# Fitting an antibody to an acidic site on a UPF0033 protein

Exposed carboxylates are comfortable in water, so a binder that covers them must replace the hydration they lose. That was the problem at this site on a UPF0033 domain-containing protein from Eubacteriales, where acidic loops lie beside nonpolar side chains from a helix and neighbouring strands.

Target sequence: MIDARGLSCPMPVVMVQKAVQNGTPATLEVLLDNPCSVENVTRFAHNSGYAVEVAPADEDEFRLTLRKQ

Starting antibody Fv: VH: QVQLVESGGGVVQPGRSLRLSCAASGFTFSDHRMHWVRQAPGKGLEWVALIRARRGEQYYSDSVKGRFTISRDNSKNTLYLQLKSLRPDDTAVYYCVGQRIGPTGPMQLHWGQGTLVTVSS VL: DIQMTQSPSSLSASIGDRVTITCRASRHIDRRLNWYQHKPGRAPKLLIYEATKLQAGVPSRFSGSGSGTDFTFTISSLQPEDFATYYCQQYVRDSSAFGGGTKVDIK

Backbone model:
Amino acid sequence: MIDARGLSCPMPVVMVQKAVQNGTPATLEVLLDNPCSVENVTRFAHNSGYAVEVAPADEDEFRLTLRKQ
Amino acid sequence: QVQLVESGGGVVQPGRSLRLSCAASGFTFSDHRMHWVRQAPGKGLEWVALIRARRGEQYYSDSVKGRFTISRDNSKNTLYLQLKSLRPDDTAVYYCVGQRIGPTGPMQLHWGQGTLVTVSS
Amino acid sequence: DIQMTQSPSSLSASIGDRVTITCRASRHIDRRLNWYQHKPGRAPKLLIYEATKLQAGVPSRFSGSGSGTDFTFTISSLQPEDFATYYCQQYVRDSSAFGGGTKVDIK
Repeated sequence: MIDARGLSCPMPVVMVQKAVQNGTPATLEVLLDNPCSVENVTRFAHNSGYAVEVAPADEDEFRLTLRKQ
Repeated sequence: QVQLVESGGGVVQPGRSLRLSCAASGFTFSDHRMHWVRQAPGKGLEWVALIRARRGEQYYSDSVKGRFTISRDNSKNTLYLQLKSLRPDDTAVYYCVGQRIGPTGPMQLHWGQGTLVTVSS
Repeated sequence: DIQMTQSPSSLSASIGDRVTITCRASRHIDRRLNWYQHKPGRAPKLLIYEATKLQAGVPSRFSGSGSGTDFTFTISSLQPEDFATYYCQQYVRDSSAFGGGTKVDIK
């Protein structure tokens, strides 16, 4: 679980990138509160062979589930 | 049909208090964070305060912090603004605004037509 | 406390002109920025959300660009109904602020 709420772009993508590169996890969950970050993490995940499910978390916050394809 | 209807505006003397209400219908009020936005005569839009939907956390602009209190009653689909220690520069039309950002798709944003508050001697 | 600096404060233009309005944020706000049209006696109308996304039902002559601190709003060919005051609004996490507005008048 990566909690990137409150962070400005590009920090949330950087955190996700490091997690994917360090272990190539089968699944990764990410908490975001910034539409820019949702778009950027989704793009990075797709380019890295992950499918992305986006669901609401707390009000105006989002949970992304990345699943290795 | 989405509606936000503000009420409670009027003419009051400086230093007095006033309570505004906003009745919501046509959308799920309890899922929306709510804002008050005001416009003084001849001036631009100014954000006043917001209250989150479920936990009810409140945030204020510096111009009203300590004097105004935002609140909501989800069982009545109603937003409130308590205005205390009113000054002439609080004179404005006050708008109720509902906001919800989904995980995908467009922002949901609803505006009321406003209620006039006049603070004068 | 993020300040929005909008310019110009007013402009005069003719039908068919390209109109450009800018907003600058005092801190990085990513793309958390809306553009509104406001006419006297009416509630503000959302035109652009997330800096670049066109609201449903809004004509394609309206557009927005930018990210971070510098944002631009453009009307590609001004129409008679576009004479209004335009505002940017930031909505970064549990706060908001509007730019000072830009009044677009007939030349």

All structures and outcomes here were computed, and none was measured. H: and L: mark the binder's heavy and light chains, and unprefixed residues belong to the target. Numbering is sequential along each chain. Each round was built on the best design so far, called the reference.

## Round 1: H:R33K and H:R52I

With H:R33K and H:R52I, the Fv was predicted to bind worse than the starting design. H:R33 had formed salt bridges with E59 and D60, while H:R52 held both the carboxylate and backbone of E59. The variant could not be placed reliably. Isoleucine removed a charge and lysine offered fewer hydrogen-bond donors, so either swap could have contributed.

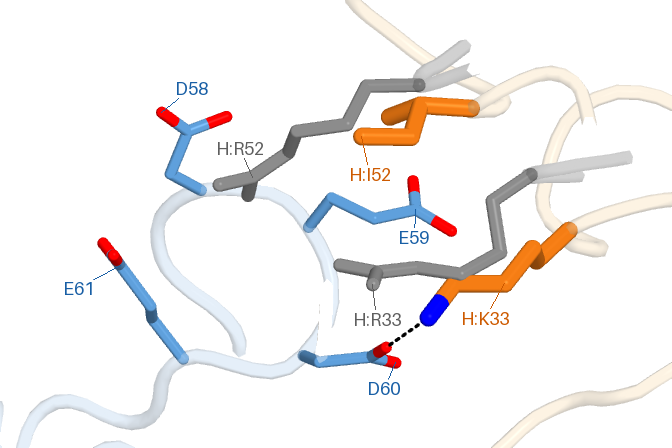
H:R33K and H:R52I near target D58 to E61, with old side chains gray, new ones orange and target residues blue. These views use one predicted model apiece and draw its polar contacts as dashes; a bond that most other predictions lack is treated as absent in the text.

## Round 2: H:A53Q and L:K53Y

The pair H:A53Q and L:K53Y improved predicted binding and became the reference. H:Q53 stayed against E59, trading alanine's backbone hydrogen bond there for a hydrogen bond to D60. L:Y53 replaced a salt bridge to E39 with a hydrogen bond.

Elsewhere, H:R55 engaged E59, H:R33 lost its bridge to that residue, and L:E50 no longer sat near the like-charged E39. Glutamine's reach and reduced repulsion may both have helped.

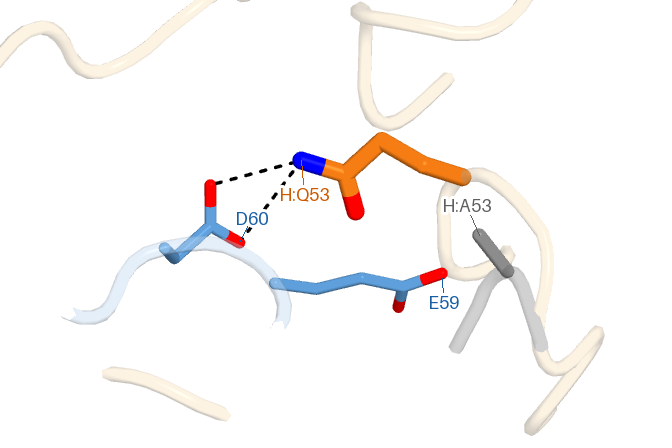
H:A53Q beside target E59 and D60.

## Round 3: H:R52P

H:R52P weakened the modelled interaction. The arginine had paired with E59, and the variant had no dependable binding mode. Proline both removes the charge and constrains the backbone. Together with round 1, this suggested that the arginine mattered.

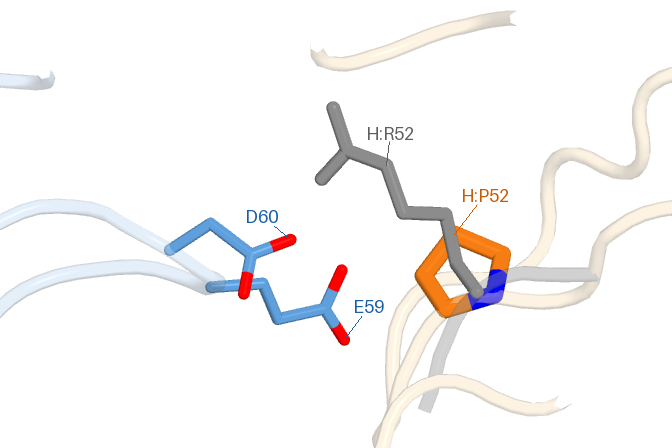
H:R52P with target E59 and D60.

## Round 4: H:G102R

H:G102R was expected to enhance affinity greatly and was carried forward. Like the glycine, the arginine only grazed P35 and F62, and the contact gained was elsewhere, a salt bridge from L:R31 to E39. Extra positive charge near an acidic target, or a less flexible CDR-H3, might have helped, but the local contacts did not explain so large a gain.

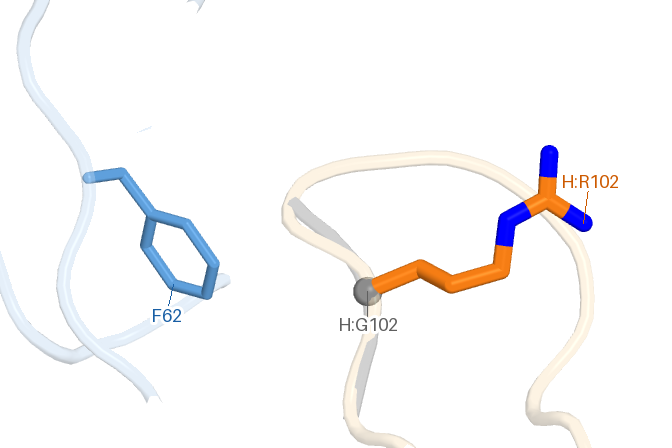
H:G102R near target F62.

## Round 5: H:I101P, L:D30S and L:R93E

Combining H:I101P, L:D30S and L:R93E sharply reduced predicted binding. In the reference, H:I101 rested against P35, L:D30 hydrogen-bonded to N34 and the C9 backbone, and L:R93 paired with D33. No convincing complex emerged afterwards. A glutamate facing D33 was a likely source of repulsion, though its effect was not isolated.

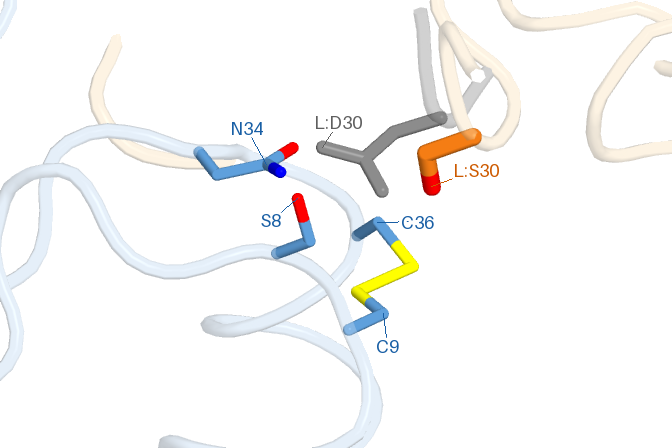
L:D30S among target S8, C9, N34 and C36, with the variant laid onto the earlier pose.

## Round 6: H:R54K, H:R55G and L:D94Y

Predicted binding was essentially unchanged by H:R54K, H:R55G and L:D94Y, so the reference stayed. Glycine gave up the salt bridge from H:R55 to D58, but H:K54 formed its own and kept the backbone hydrogen bond to E59. The neighbouring cation apparently compensated. Neither L:D94 nor L:Y94 made lasting contact with the target.

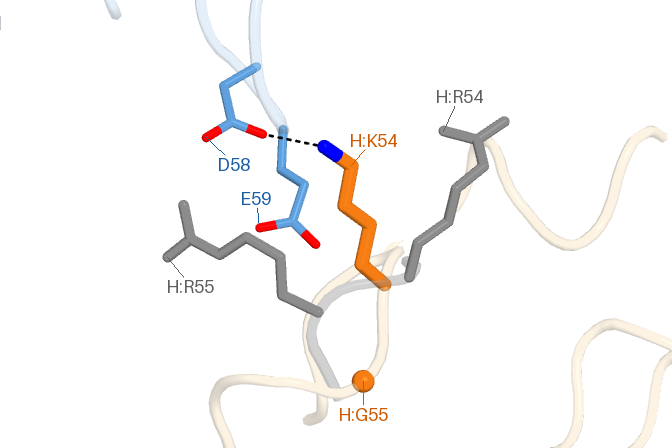
H:R54K and H:R55G beside target D58 and E59.

## Round 7: H:P103W

H:P103W scored far below the reference. Proline had nestled against V38, V54 and F62, whereas tryptophan lay against P56 and A57. The indole was probably too bulky for the original nonpolar patch, and its new contacts seemed a poor substitute.

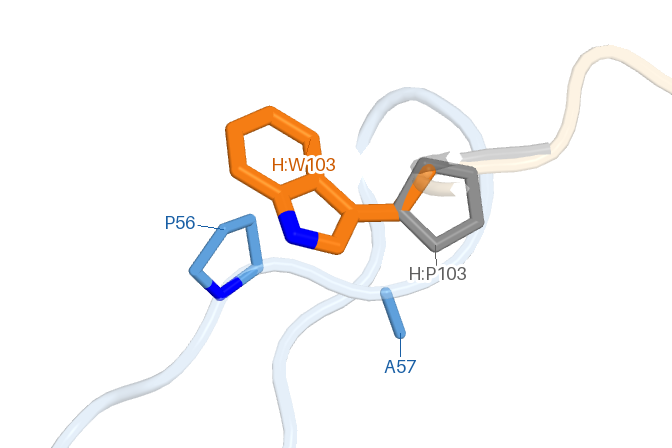
H:P103W by target P56 and A57, with the old binder laid onto the new pose.

## Round 8: H:Q53A and H:R55G

After H:Q53A and H:R55G, the modelled interaction became much weaker. Alanine still touched E59 but lost the hydrogen bond to D60, and glycine let go of D58 and E59. The bridges from L:R31 to E39 and L:R93 to D33 also disappeared. Unlike in round 6, no lysine took over at D58, which, along with the missing glutamine, may explain the difference.

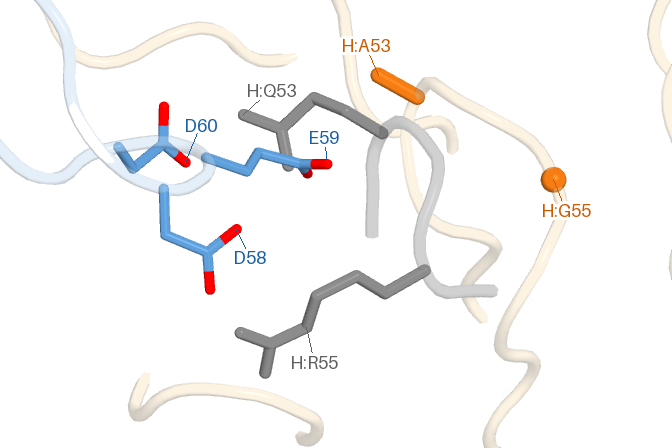
H:Q53A and H:R55G along target D58, E59 and D60.

## Round 9: L:D30E, L:R31H and L:R32W

The CDR-L1 swaps L:D30E, L:R31H and L:R32W were expected to reduce affinity substantially. L:D30 had contacted S8, C9 and N34, L:R31 had paired with E39, and L:R32 had gripped the side chain and backbone of D33. The variant's placement was uncertain. Tryptophan and a mostly neutral histidine would be poor replacements for cations facing acids.

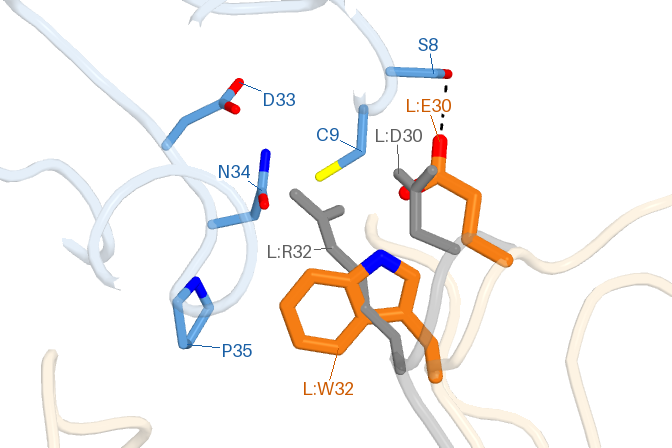
L:D30E and L:R32W near target S8, C9, D33, N34 and P35.

## Round 10: H:I101V

The H:I101V variant was predicted to bind far worse. Valine still leaned on P35, and the only contact lost was the hydrogen bond from L:D30 to the C9 backbone. Shortening the side chain may have shifted the fit, but the contacts left the size of the drop unexplained.

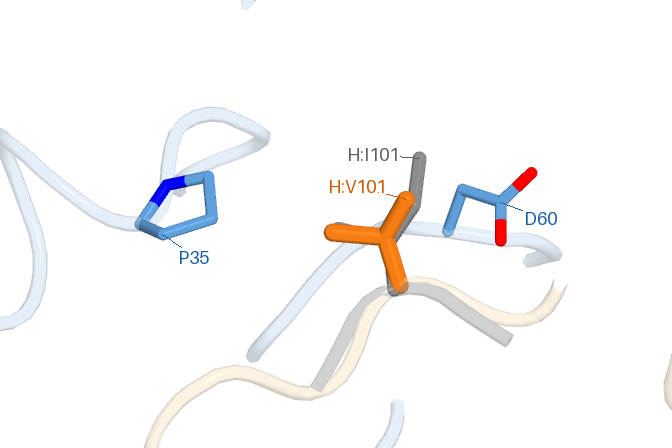
H:I101V with target P35 and D60.

## Round 11: H:R55I and L:R93Y

Together, H:R55I and L:R93Y greatly reduced predicted binding. H:I55 kept the backbone hydrogen bond to E59 but lost the salt bridge to D58. L:Y93 made no persistent contact where arginine had paired with D33. Removing charge partners from two separate acidic loops was the likely cause.

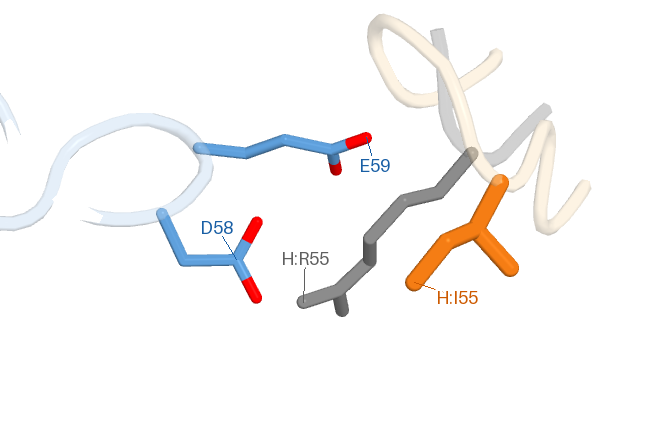
H:R55I beside target D58 and E59.

## Round 12: H:P103A, H:L109V and L:V92L

The design carrying H:P103A, H:L109V and L:V92L scored above the reference and replaced it. H:A103 retained V38 and F62 but no longer reached V54, while the other two positions had no stable target contact before or after. H:I101 gained contact with D60, although L:D30 lost its hydrogen bonds to C9 and N34, and L:R31 its bridge to E39. Alanine may have let CDR-H3 settle differently, but indirect effects of the other swaps were also possible.

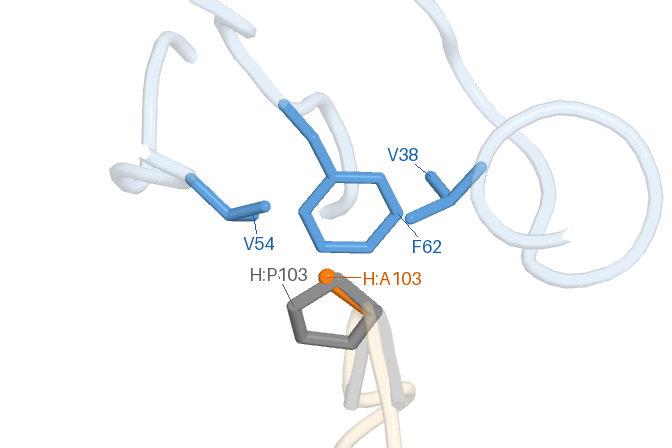
H:P103A with target V38, V54 and F62.

## Round 13: H:Q108E

H:Q108E left predicted binding about the same and was not kept. Neither side chain engaged the target consistently, so the added negative charge was probably too distant to matter.

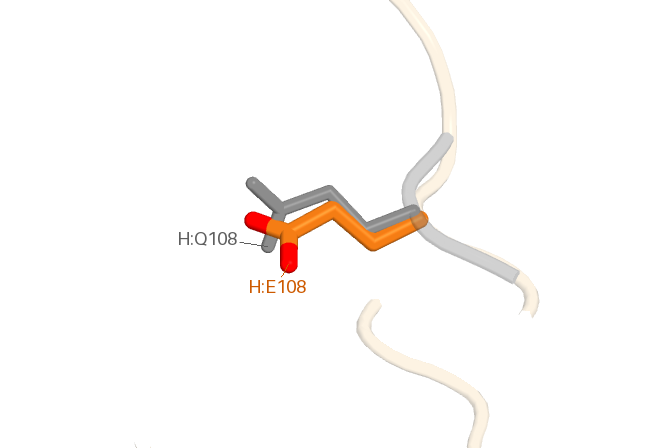
H:Q108E, with no target residue close enough to draw.

## Round 14: H:Q53N and H:A103V

The modelled interaction weakened greatly with H:Q53N and H:A103V. H:Q53 had hydrogen-bonded to D60 and H:A103 had sat against V38 and F62, but the variant found no reliable orientation. Asparagine may have been too short, or branched valine too wide.

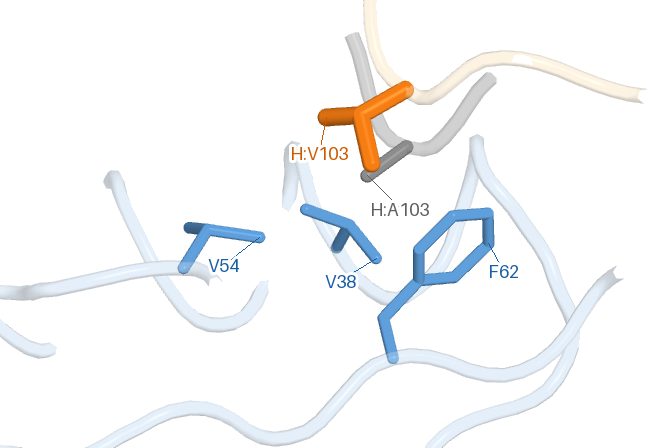
H:A103V near target V38, V54 and F62.

## Round 15: H:R54W, H:A103I and L:R32K

With H:R54W, H:A103I and L:R32K, the Fv scored far below the reference. H:R54 had made a backbone hydrogen bond to E59, H:A103 had touched V38 and F62, and L:R32 had held D33. The new complex was too uncertain to read. Crowding by isoleucine would fit rounds 7 and 14, but tryptophan also removed a charge, and lysine cannot copy arginine's hydrogen-bond geometry.

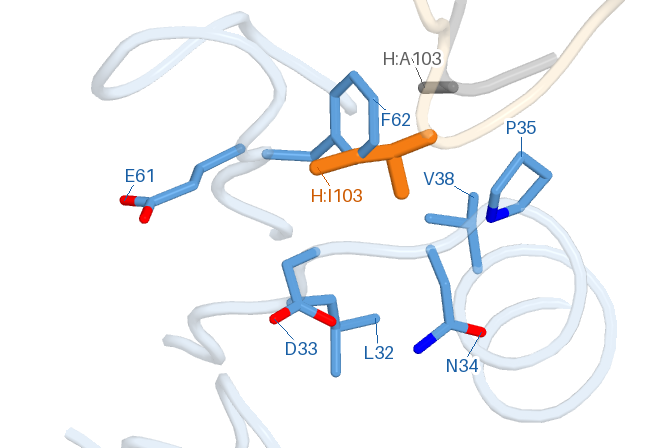
H:A103I near target P35, V38 and F62, with the variant laid onto the earlier pose.

## The resulting design and what the predictions favor

The best design came from round 12 and was predicted to bind far better than the start, with a confidently modelled interface. It carried H:A53Q, H:G102R, H:P103A, H:L109V, L:K53Y and L:V92L.

Final sequence: VH: QVQLVESGGGVVQPGRSLRLSCAASGFTFSDHRMHWVRQAPGKGLEWVALIRQRRGEQYYSDSVKGRFTISRDNSKNTLYLQLKSLRPDDTAVYYCVGQRIRATGPMQVHWGQGTLVTVSS VL: DIQMTQSPSSLSASIGDRVTITCRASRHIDRRLNWYQHKPGRAPKLLIYEATYLQAGVPSRFSGSGSGTDFTFTISSLQPEDFATYYCQQYLRDSSAFGGGTKVDIK

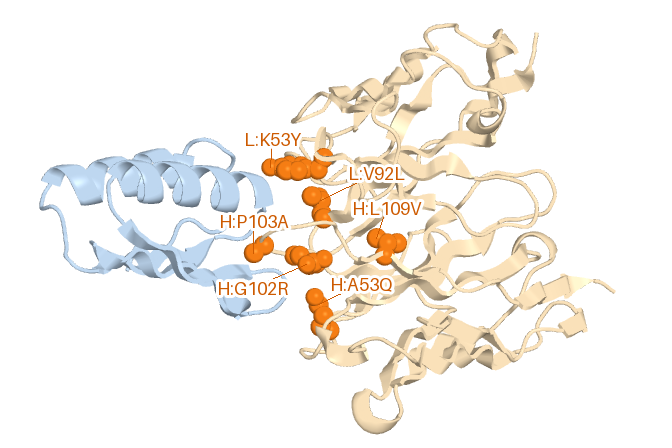
The final complex, with the target pale blue, the binder pale orange and side chains that differ from the start as orange spheres.

The predictions favored cations facing the acidic loops: H:R33, H:R52 and H:R55 at D58 to D60, and L:R32 at D33, probably helped by L:R93. Neutral hydrogen-bonding side chains completed the polar surface, with H:Q53 at D60 and L:Y53 at E39.

In CDR-H3, they favored isoleucine at H:101 against P35, arginine at H:102 despite its scant contact, and a compact alanine or proline at H:103 against V38 and F62. They argued against bulky and possibly branched residues at H:103, shortening H:I101 or H:Q53, and removing an interface cation without a neighbour to take over its salt bridge.